Q: The target is a CorA family divalent cation transporter from Lactobacillaceae, possibly a single domain of it: MIKPEKTINGTKWIETIQINAEERATLEDQYGIDEDIIEYVTDNDESTNYVYDINEDDQLFIFLAPYALDKDALRYITQPFGMLLHKGVLFTFNQSHIPEVNTALSSALDNPEVKSVDAFILETLFTVVDSFIPISRGIRTCLDTLTFDLILVKLDQKQEFLIHEKLCTPL

The starting design is a 79-residue minibinder: MEKAYELVEKVVDVLENRSDDEDSDEKLRSLLEEFRKEARQIANDSSSSSSGDFNFEGSNLTRVFLLVLRIDRPLLRRQ

The two are predicted to dock like this:
């Protein structure tokens, strides 16, 4: 879905959620977004990244957000969302329809202290970071109780935030 | 920007030494809020001057984004 255009302090904002093939073609043909960028933001296996295209003056920010608790494995799964600055327009890509991203975007839009598109991007990002604090604490408490090494999620990997029953309860 | 760098170092230090009590979480939230406010001020600066054409390291937005990425690592795991 490509939502109706909004404005953030004079900058156009086009919000997208789970774009299909026809909407992808619209973004490429109507807005001139490079096919490689579209591939980047629609790839669910992508990790946190920053891409700057000097020729197109594009800034792409890809960041992981908490997506779902895998109840069978007792671990938290993350999924990427993307924000693109392209020719003075902000595009956001919530391909996994992450509720925390929708909340973060709405909160940033309503924040009167956000007075630029750059601040909007960062405010959205900080709200997503905040959502990891209670998840991260739950895992830390389990690890401390059981004295296990955490299965590490590296910064440069597509990663799941793990809440693992084996770490909290002996099997 | 110098204050943003100092705040990130404090956040990373708190995250690496984080205890499992509620006071530790409140300290973390307080530092993150301070960093968030500093980042917002930097981003709201209307003079948002990049260092000219296409310097990956020159944009204040880019610099702050990279600082936030340093926080993700300790939030998601131990180290």
């Amino acid at each position: 879905m490509i939502k109706p255009e909004k404005t953030i302090n004079g900058t156009k904002w086009i919000e997208t959620i789970q774009i299909n093939a026809e909407e992808r073609a619209t973004l490429e043909d109507q807005y001139g977004i490079d096919e490689d960028i579209i591939e980047y933001v629609t790839d669910n296996d992508e990790s946190t990244n920053y891409v700057y295209d000097i020729n197109e003056d594009d800034q792409l920010f890809i960041f992981l957000a908490p997506y779902a608790l895998d109840k069978d494995a007792l671990r938290y799964i993350t999924q990427p969302f993307g924000m693109l600055l392209h020719k003075g327009v902000l595009f956001t890509f919530n391909q996994s329809h992450i509720p925390e991203v929708n909340t973060a975007l709405s909160s940033a839009l309503d924040n009167p202290e956000v007075k630029s598109v750059d601040a909007f991007i960062l405010e959205t990002l900080f709200t997503v970071v905040d959502s990891f604090i209670p998840i991260s604490r739950g895992i830390r408490t389990c690890l401390d109780t059981l004295t296990f090494d955490l299965i590490l999620v590296k910064l440069d990997q597509k990663q799941e935030f793990l809440i693992h029953e084996k770490l909290c309860t002996p099997l | 920007m110098e204050k943003a760098y100092e705040l990130v170092e404090k956040v990373v230090d708190v995250l690496e030494n984080r205890s499992d009590d509620e006071d530790s979480d409140e300290k973390l939230r307080s530092l993150l809020e301070e960093f968030r406010k500093e980042a917002r001020q930097i981003a709201n600066d209307s003079s948002s001057s990049s260092s000219g054409d296409f310097n990956f390291e020159g944009s204040n937005l880019t610099r702050v984004f990279l600082l936030v990425l340093r926080i993700d690592r300790p939030l998601l795991r131990r180290q």

Where does it sit?

A: The binder's second and third helices lie along a helical stretch of the target, roughly Asp118 to Arg137. The third also reaches target strands bearing Tyr50, Phe61 and Phe63. All structures and binding changes here are computed predictions, not measurements.

Q: In the first round, how do Glu22Arg and Ala43Arg affect the thermodynamic favourability of binding?

A: It is predicted to fall sharply. Binder Glu22 has no consistent partner, while Ala43 nestles against target Asp118 and Ala119, its backbone hydrogen-bonded to target Ser116. Arginine may be too bulky there, but the variant cannot be placed reliably, and neither mutation is isolated.

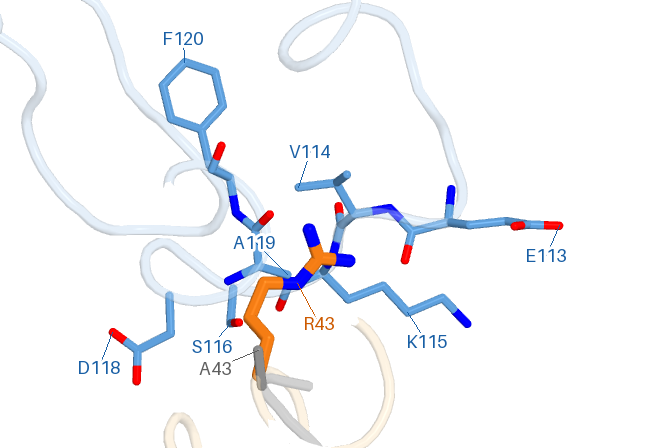
Ala43Arg overlaid on the earlier pose near target Ser116, Asp118 and Ala119, with the old side chain gray, the new one orange and target residues blue. Each close-up shows one of several predicted models, with close polar atoms joined by dashes; the description keeps to bonds found in a majority of the models.

Q: Are Leu66Phe and Arg78Gln together a gain, a loss or neutral?

A: A predicted gain, making this the best design so far. Neither original residue in the third helix touches the target consistently. Phe66 now meets target Tyr50, while Gln78 grazes target Ser136 and Arg140. Pairing aromatic rings plausibly helps, as might removing a positive charge near target Arg140, but the credit cannot be divided.

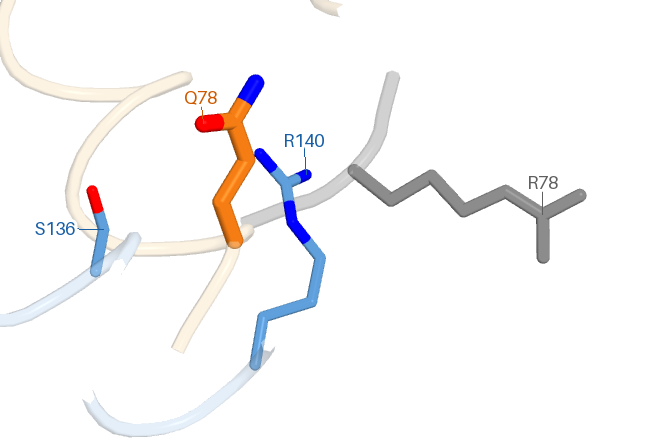
Arg78Gln near target Ser136 and Arg140, with the old binder overlaid on the new pose.

Q: Does adding Val68Leu make binding stronger or weaker?

A: Much stronger in the prediction, so it is carried forward. In the third helix, valine reaches target Phe126, whereas leucine also reaches target Leu125 and Val129. The longer side chain probably fills this hydrophobic patch more completely.

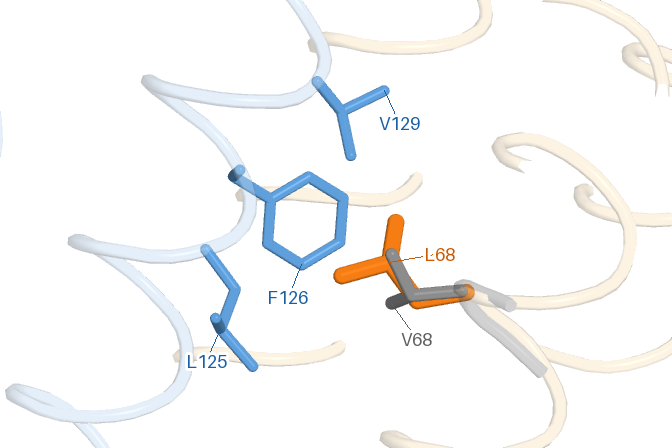
Val68Leu with target Leu125, Phe126 and Val129.

Q: What does Arg18Trp do to the favourability of binding?

A: Predicted favourability drops steeply. From a binder loop, Arg18 hydrogen-bonds to target Ser136 and the backbone of target Ile133. Tryptophan loses those bonds and only brushes target Arg140, while binder Ser19 and Asp20 lose backbone bonds to target Arg137. Arginine seems to anchor the loop.

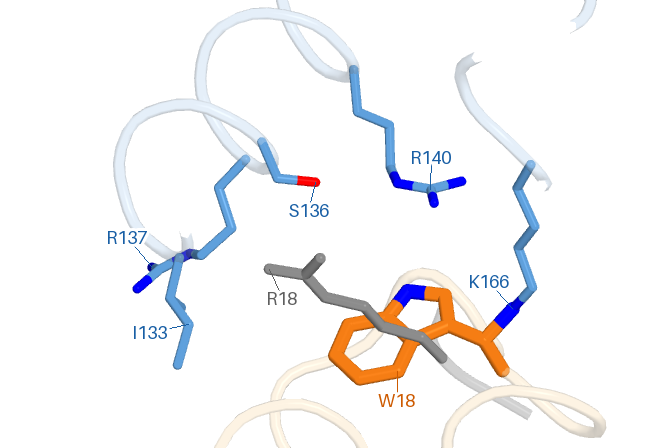
Arg18Trp with target Ile133, Ser136, Arg137 and Arg140.

Q: How would you label Asp25Lys: gain, loss or neutral?

A: A predicted loss. Asp25, in the binder's second helix, forms a salt bridge with target Arg137. Lysine instead touches target Ile133 and hydrogen-bonds to the backbone of target Pro134, which apparently does not repay the lost bridge.

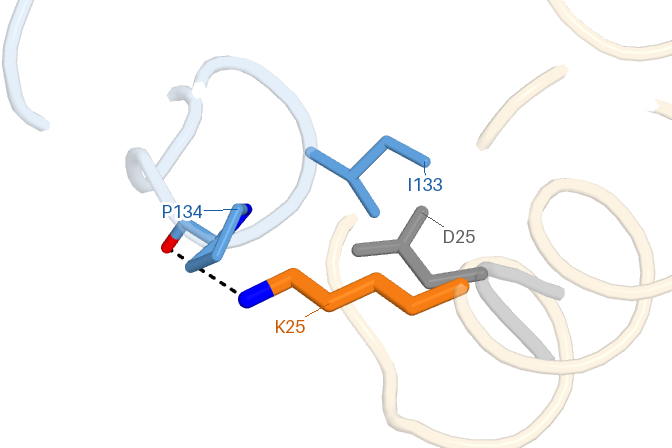
Asp25Lys near target Ile133 and Pro134, with the old binder overlaid on the new pose.

Q: Which word suits binding with Glu22Met, stronger or weaker?

A: Neither; it is computed to be about equal, so Glu22 stays. This second-helix glutamate only skims target Arg137. Methionine rests against that arginine more fully, with no evident benefit.

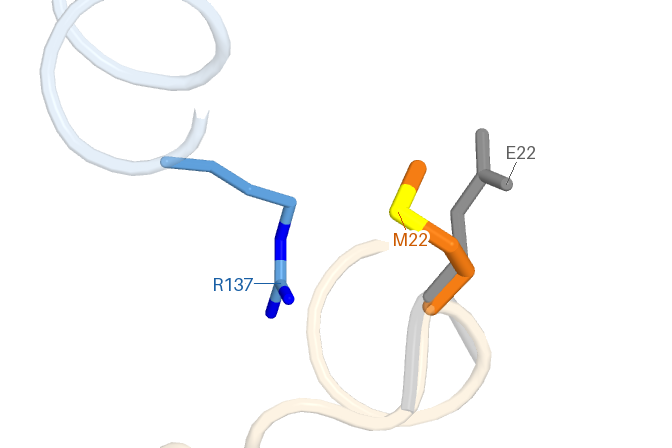
Glu22Met beside target Arg137.

Q: How does Ala43Val affect favourability?

A: It goes far down in the prediction. Valine keeps alanine's contacts with target Asp118 and Ala119 and adds target Leu122, but loses the backbone bond to target Ser116. Neighbouring binder Asn44 also loses bonds to the target backbone at Glu113 and Lys115. A larger residue probably keeps this end of the second helix from seating closely.

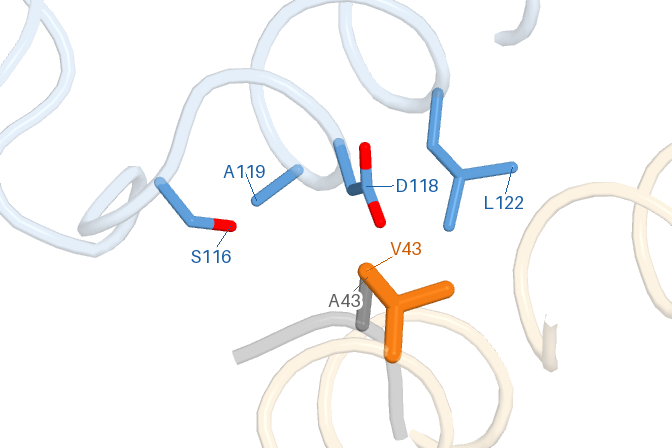
Ala43Val with target Ser116, Asp118, Ala119 and Leu122.

Q: Is Phe56Ala a gain, a loss or neutral?

A: Neutral as modelled, and it is not kept. The binder's loop phenylalanine lies against target Tyr50 and Tyr52, while alanine touches target Tyr52 and Gln59. The ring appears to contribute little despite its aromatic neighbours.

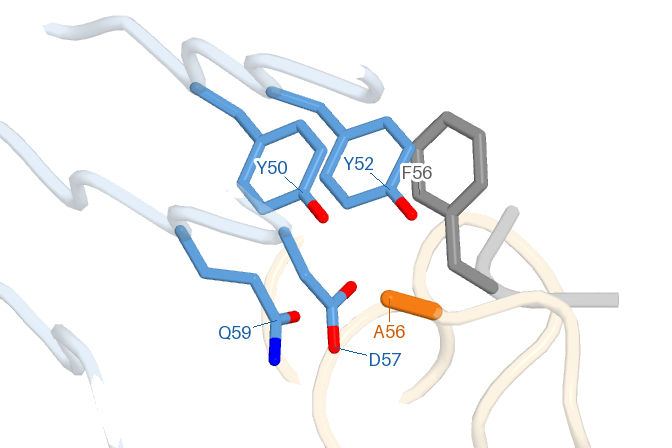
Phe56Ala with target Tyr50, Tyr52 and Gln59.

Q: Is binding stronger or weaker with Gln79Met?

A: Stronger, by prediction, and this becomes the best design so far. The binder's terminal glutamine hydrogen-bonds to the backbone of target Tyr76. Methionine bonds there through its own backbone and also settles against target Tyr76, Phe132, Ile135 and Ser136. Its flexible, nonpolar side chain likely fastens the tail to this largely hydrophobic patch.

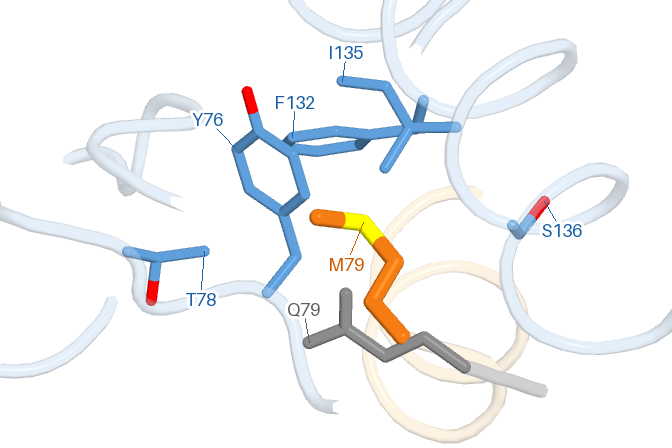
Gln79Met with target Tyr76, Phe132, Ile135 and Ser136.

Q: What happens to favourability with Arg40Lys and Asn44Tyr?

A: It is expected to fall a long way. In the second helix, Arg40 forms salt bridges with target Glu113 and Glu123, and Asn44 hydrogen-bonds to the target backbone at Glu113, Lys115 and Ser116. The variant has no dependable placement. Lysine may not span both glutamates, or tyrosine may crowd the target loop; this round cannot distinguish them.

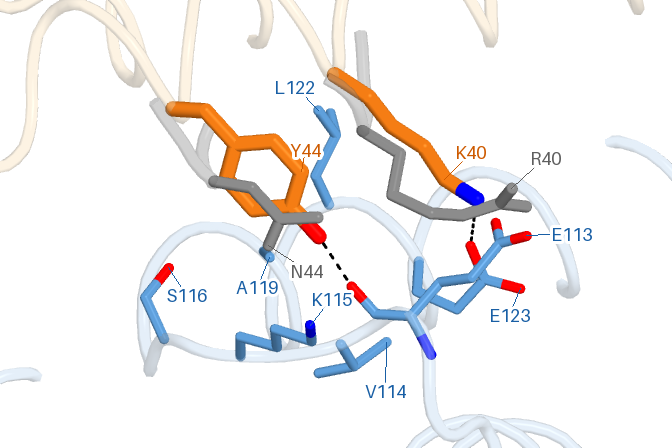
Arg40Lys and Asn44Tyr with target Glu113, Lys115, Ser116 and Glu123.

Q: Gain, loss or neutral for Leu28Phe?

A: A computed loss. Both side chains touch target Ile133 from the second helix, but with phenylalanine, binder Arg18 loses its bond to that residue's backbone, and binder Ser19 its bond to target Arg137. The ring may displace the nearby binder loop.

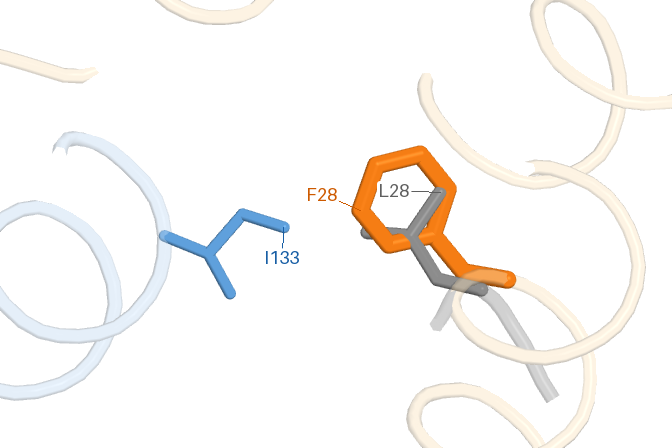
Leu28Phe beside target Ile133.

Q: Stronger or weaker with Arg18Leu and Leu75Ile?

A: Much weaker, as predicted. Leu18 lacks arginine's hydrogen bonds and makes only glancing contact with target Arg140. In the third helix, Leu75 touches target Phe132 and Ile133, while isoleucine keeps only the former. Either loss could contribute.

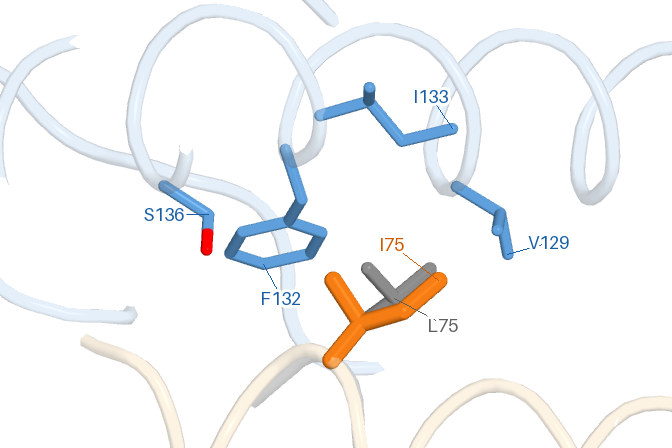
Leu75Ile with target Val129, Phe132, Ile133 and Ser136.

Q: How does favourability respond to Leu28Thr and Phe56Leu?

A: The prediction has it dropping sharply. Thr28 scarcely reaches target Ile133, leucine's partner, and Leu56 loses hold of target Tyr50 and Tyr52. Since alanine is tolerated at binder position 56, the smaller, more polar threonine is a reasonable suspect, though its effect is not isolated.

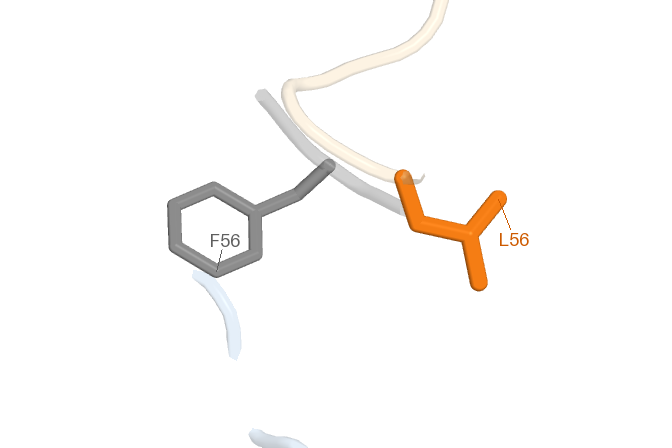
Phe56Leu, with the old binder overlaid on the new pose and no target residue near enough to draw.

Q: Which label fits Asp25Glu: gain, loss or neutral?

A: A large predicted loss. Glutamate still touches target Arg137 but no longer forms the salt bridge, and binder Ser19 and Ser24 lose their hydrogen bonds to that arginine. The charge is unchanged, so aspartate's shorter reach seems to matter.

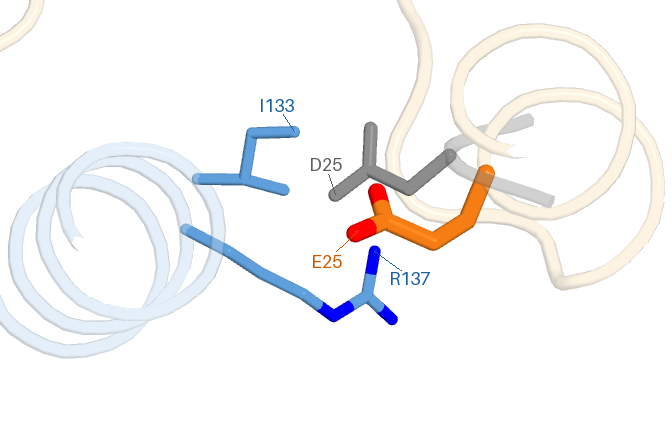
Asp25Glu with target Ile133 and Arg137.

Q: Does Leu75Ile alone make binding stronger or weaker?

A: Weaker in the prediction. Isoleucine again keeps target Phe132 and loses target Ile133, perhaps because it branches closer to the backbone. The drop is smaller than when it comes with Arg18Leu, suggesting that mutation carries its own cost.

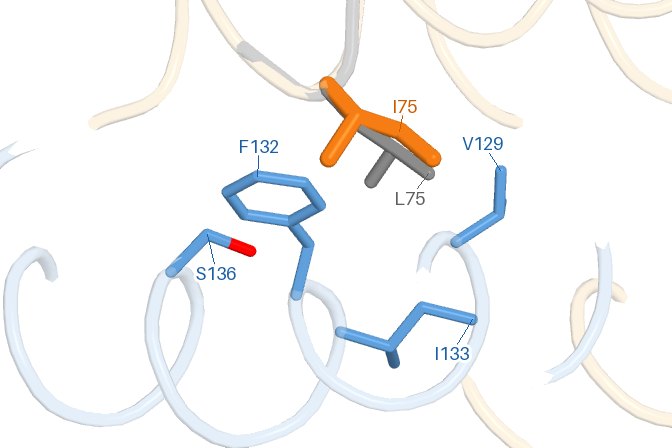
Leu75Ile near target Phe132 and Ile133.

Q: How is favourability affected by Leu61Gln?

A: It is computed to fall steeply. From the third helix, Leu61 sits among target Phe61, Asp118, Ile121 and Leu122. The variant has no trustworthy pose to inspect, but a polar amide would plausibly suit this mostly hydrophobic pocket poorly.

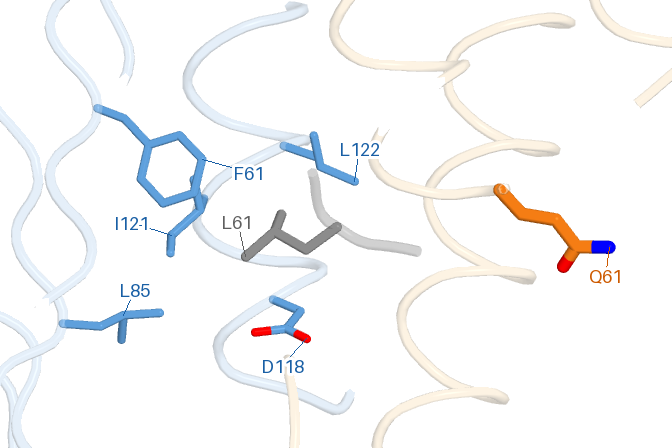
Leu61Gln overlaid on the earlier pose near target Phe61, Asp118, Ile121 and Leu122.

Q: Are Asp25Asn and Ile71Leu a gain, a loss or neutral?

A: A large loss, as modelled. Uncharged Asn25 gives up the salt bridge and only grazes target Ile133 and Arg137. Binder Glu22 pairs with that arginine instead, without rescuing the design. At position 71 in the third helix, either residue just brushes target Val129. The contacts point toward Asp25Asn, but the two mutations are not separated.

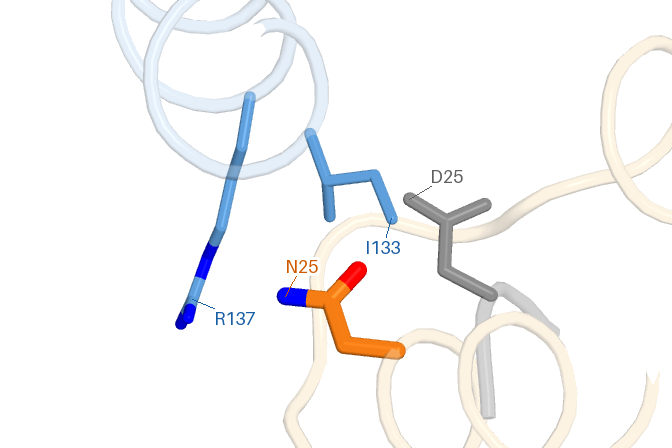
Asp25Asn with target Ile133 and Arg137.

Q: Which design is best overall?

A: The one carrying Leu66Phe, Val68Leu, Arg78Gln and Gln79Met. Its predicted binding is far better than the starting design's, and its interface is modelled with confidence.

Its sequence is: MEKAYELVEKVVDVLENRSDDEDSDEKLRSLLEEFRKEARQIANDSSSSSSGDFNFEGSNLTRVFFLLLRIDRPLLRQM

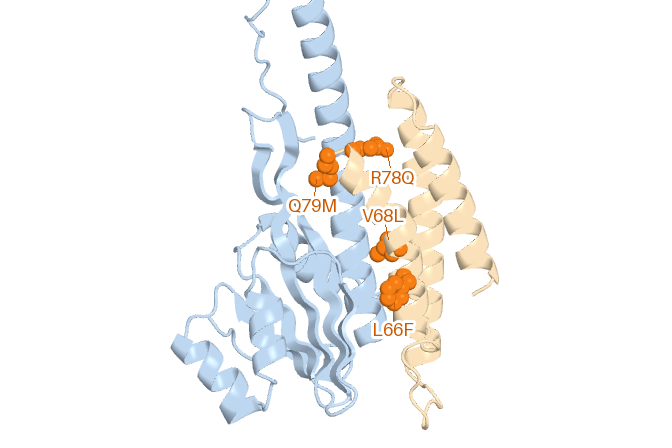
The final complex, with the target pale blue, the binder pale orange and side chains that differ from the start as orange spheres.

Q: What does this target want from a binder?

A: The predictions favour well-fitted nonpolar side chains along the binder's third helix and tail: Leu61 in the pocket by target Ile121, Leu68 across target Leu125, Phe126 and Val129, Leu75 on target Phe132 and Ile133, and Met79 beside target Tyr76. Binder Phe66 and Gln78 are favoured as a pair.

Elsewhere they favour Arg18 for its hydrogen bonds, Asp25 for its salt bridge to target Arg137, Leu28 against target Ile133, and a small Ala43. Binder Arg40 and Asn44 are best left together, facing the target's glutamates and loop backbone. Binder positions 22 and 56 each tolerate at least one substitution.

The predictions argue against bulk at binder position 43, a polar residue at 61 and an aromatic ring at 18 or 28. They also warn against assuming that a similar residue is safe, since both Asp25Glu and Leu75Ile preserve the chemistry yet weaken predicted binding.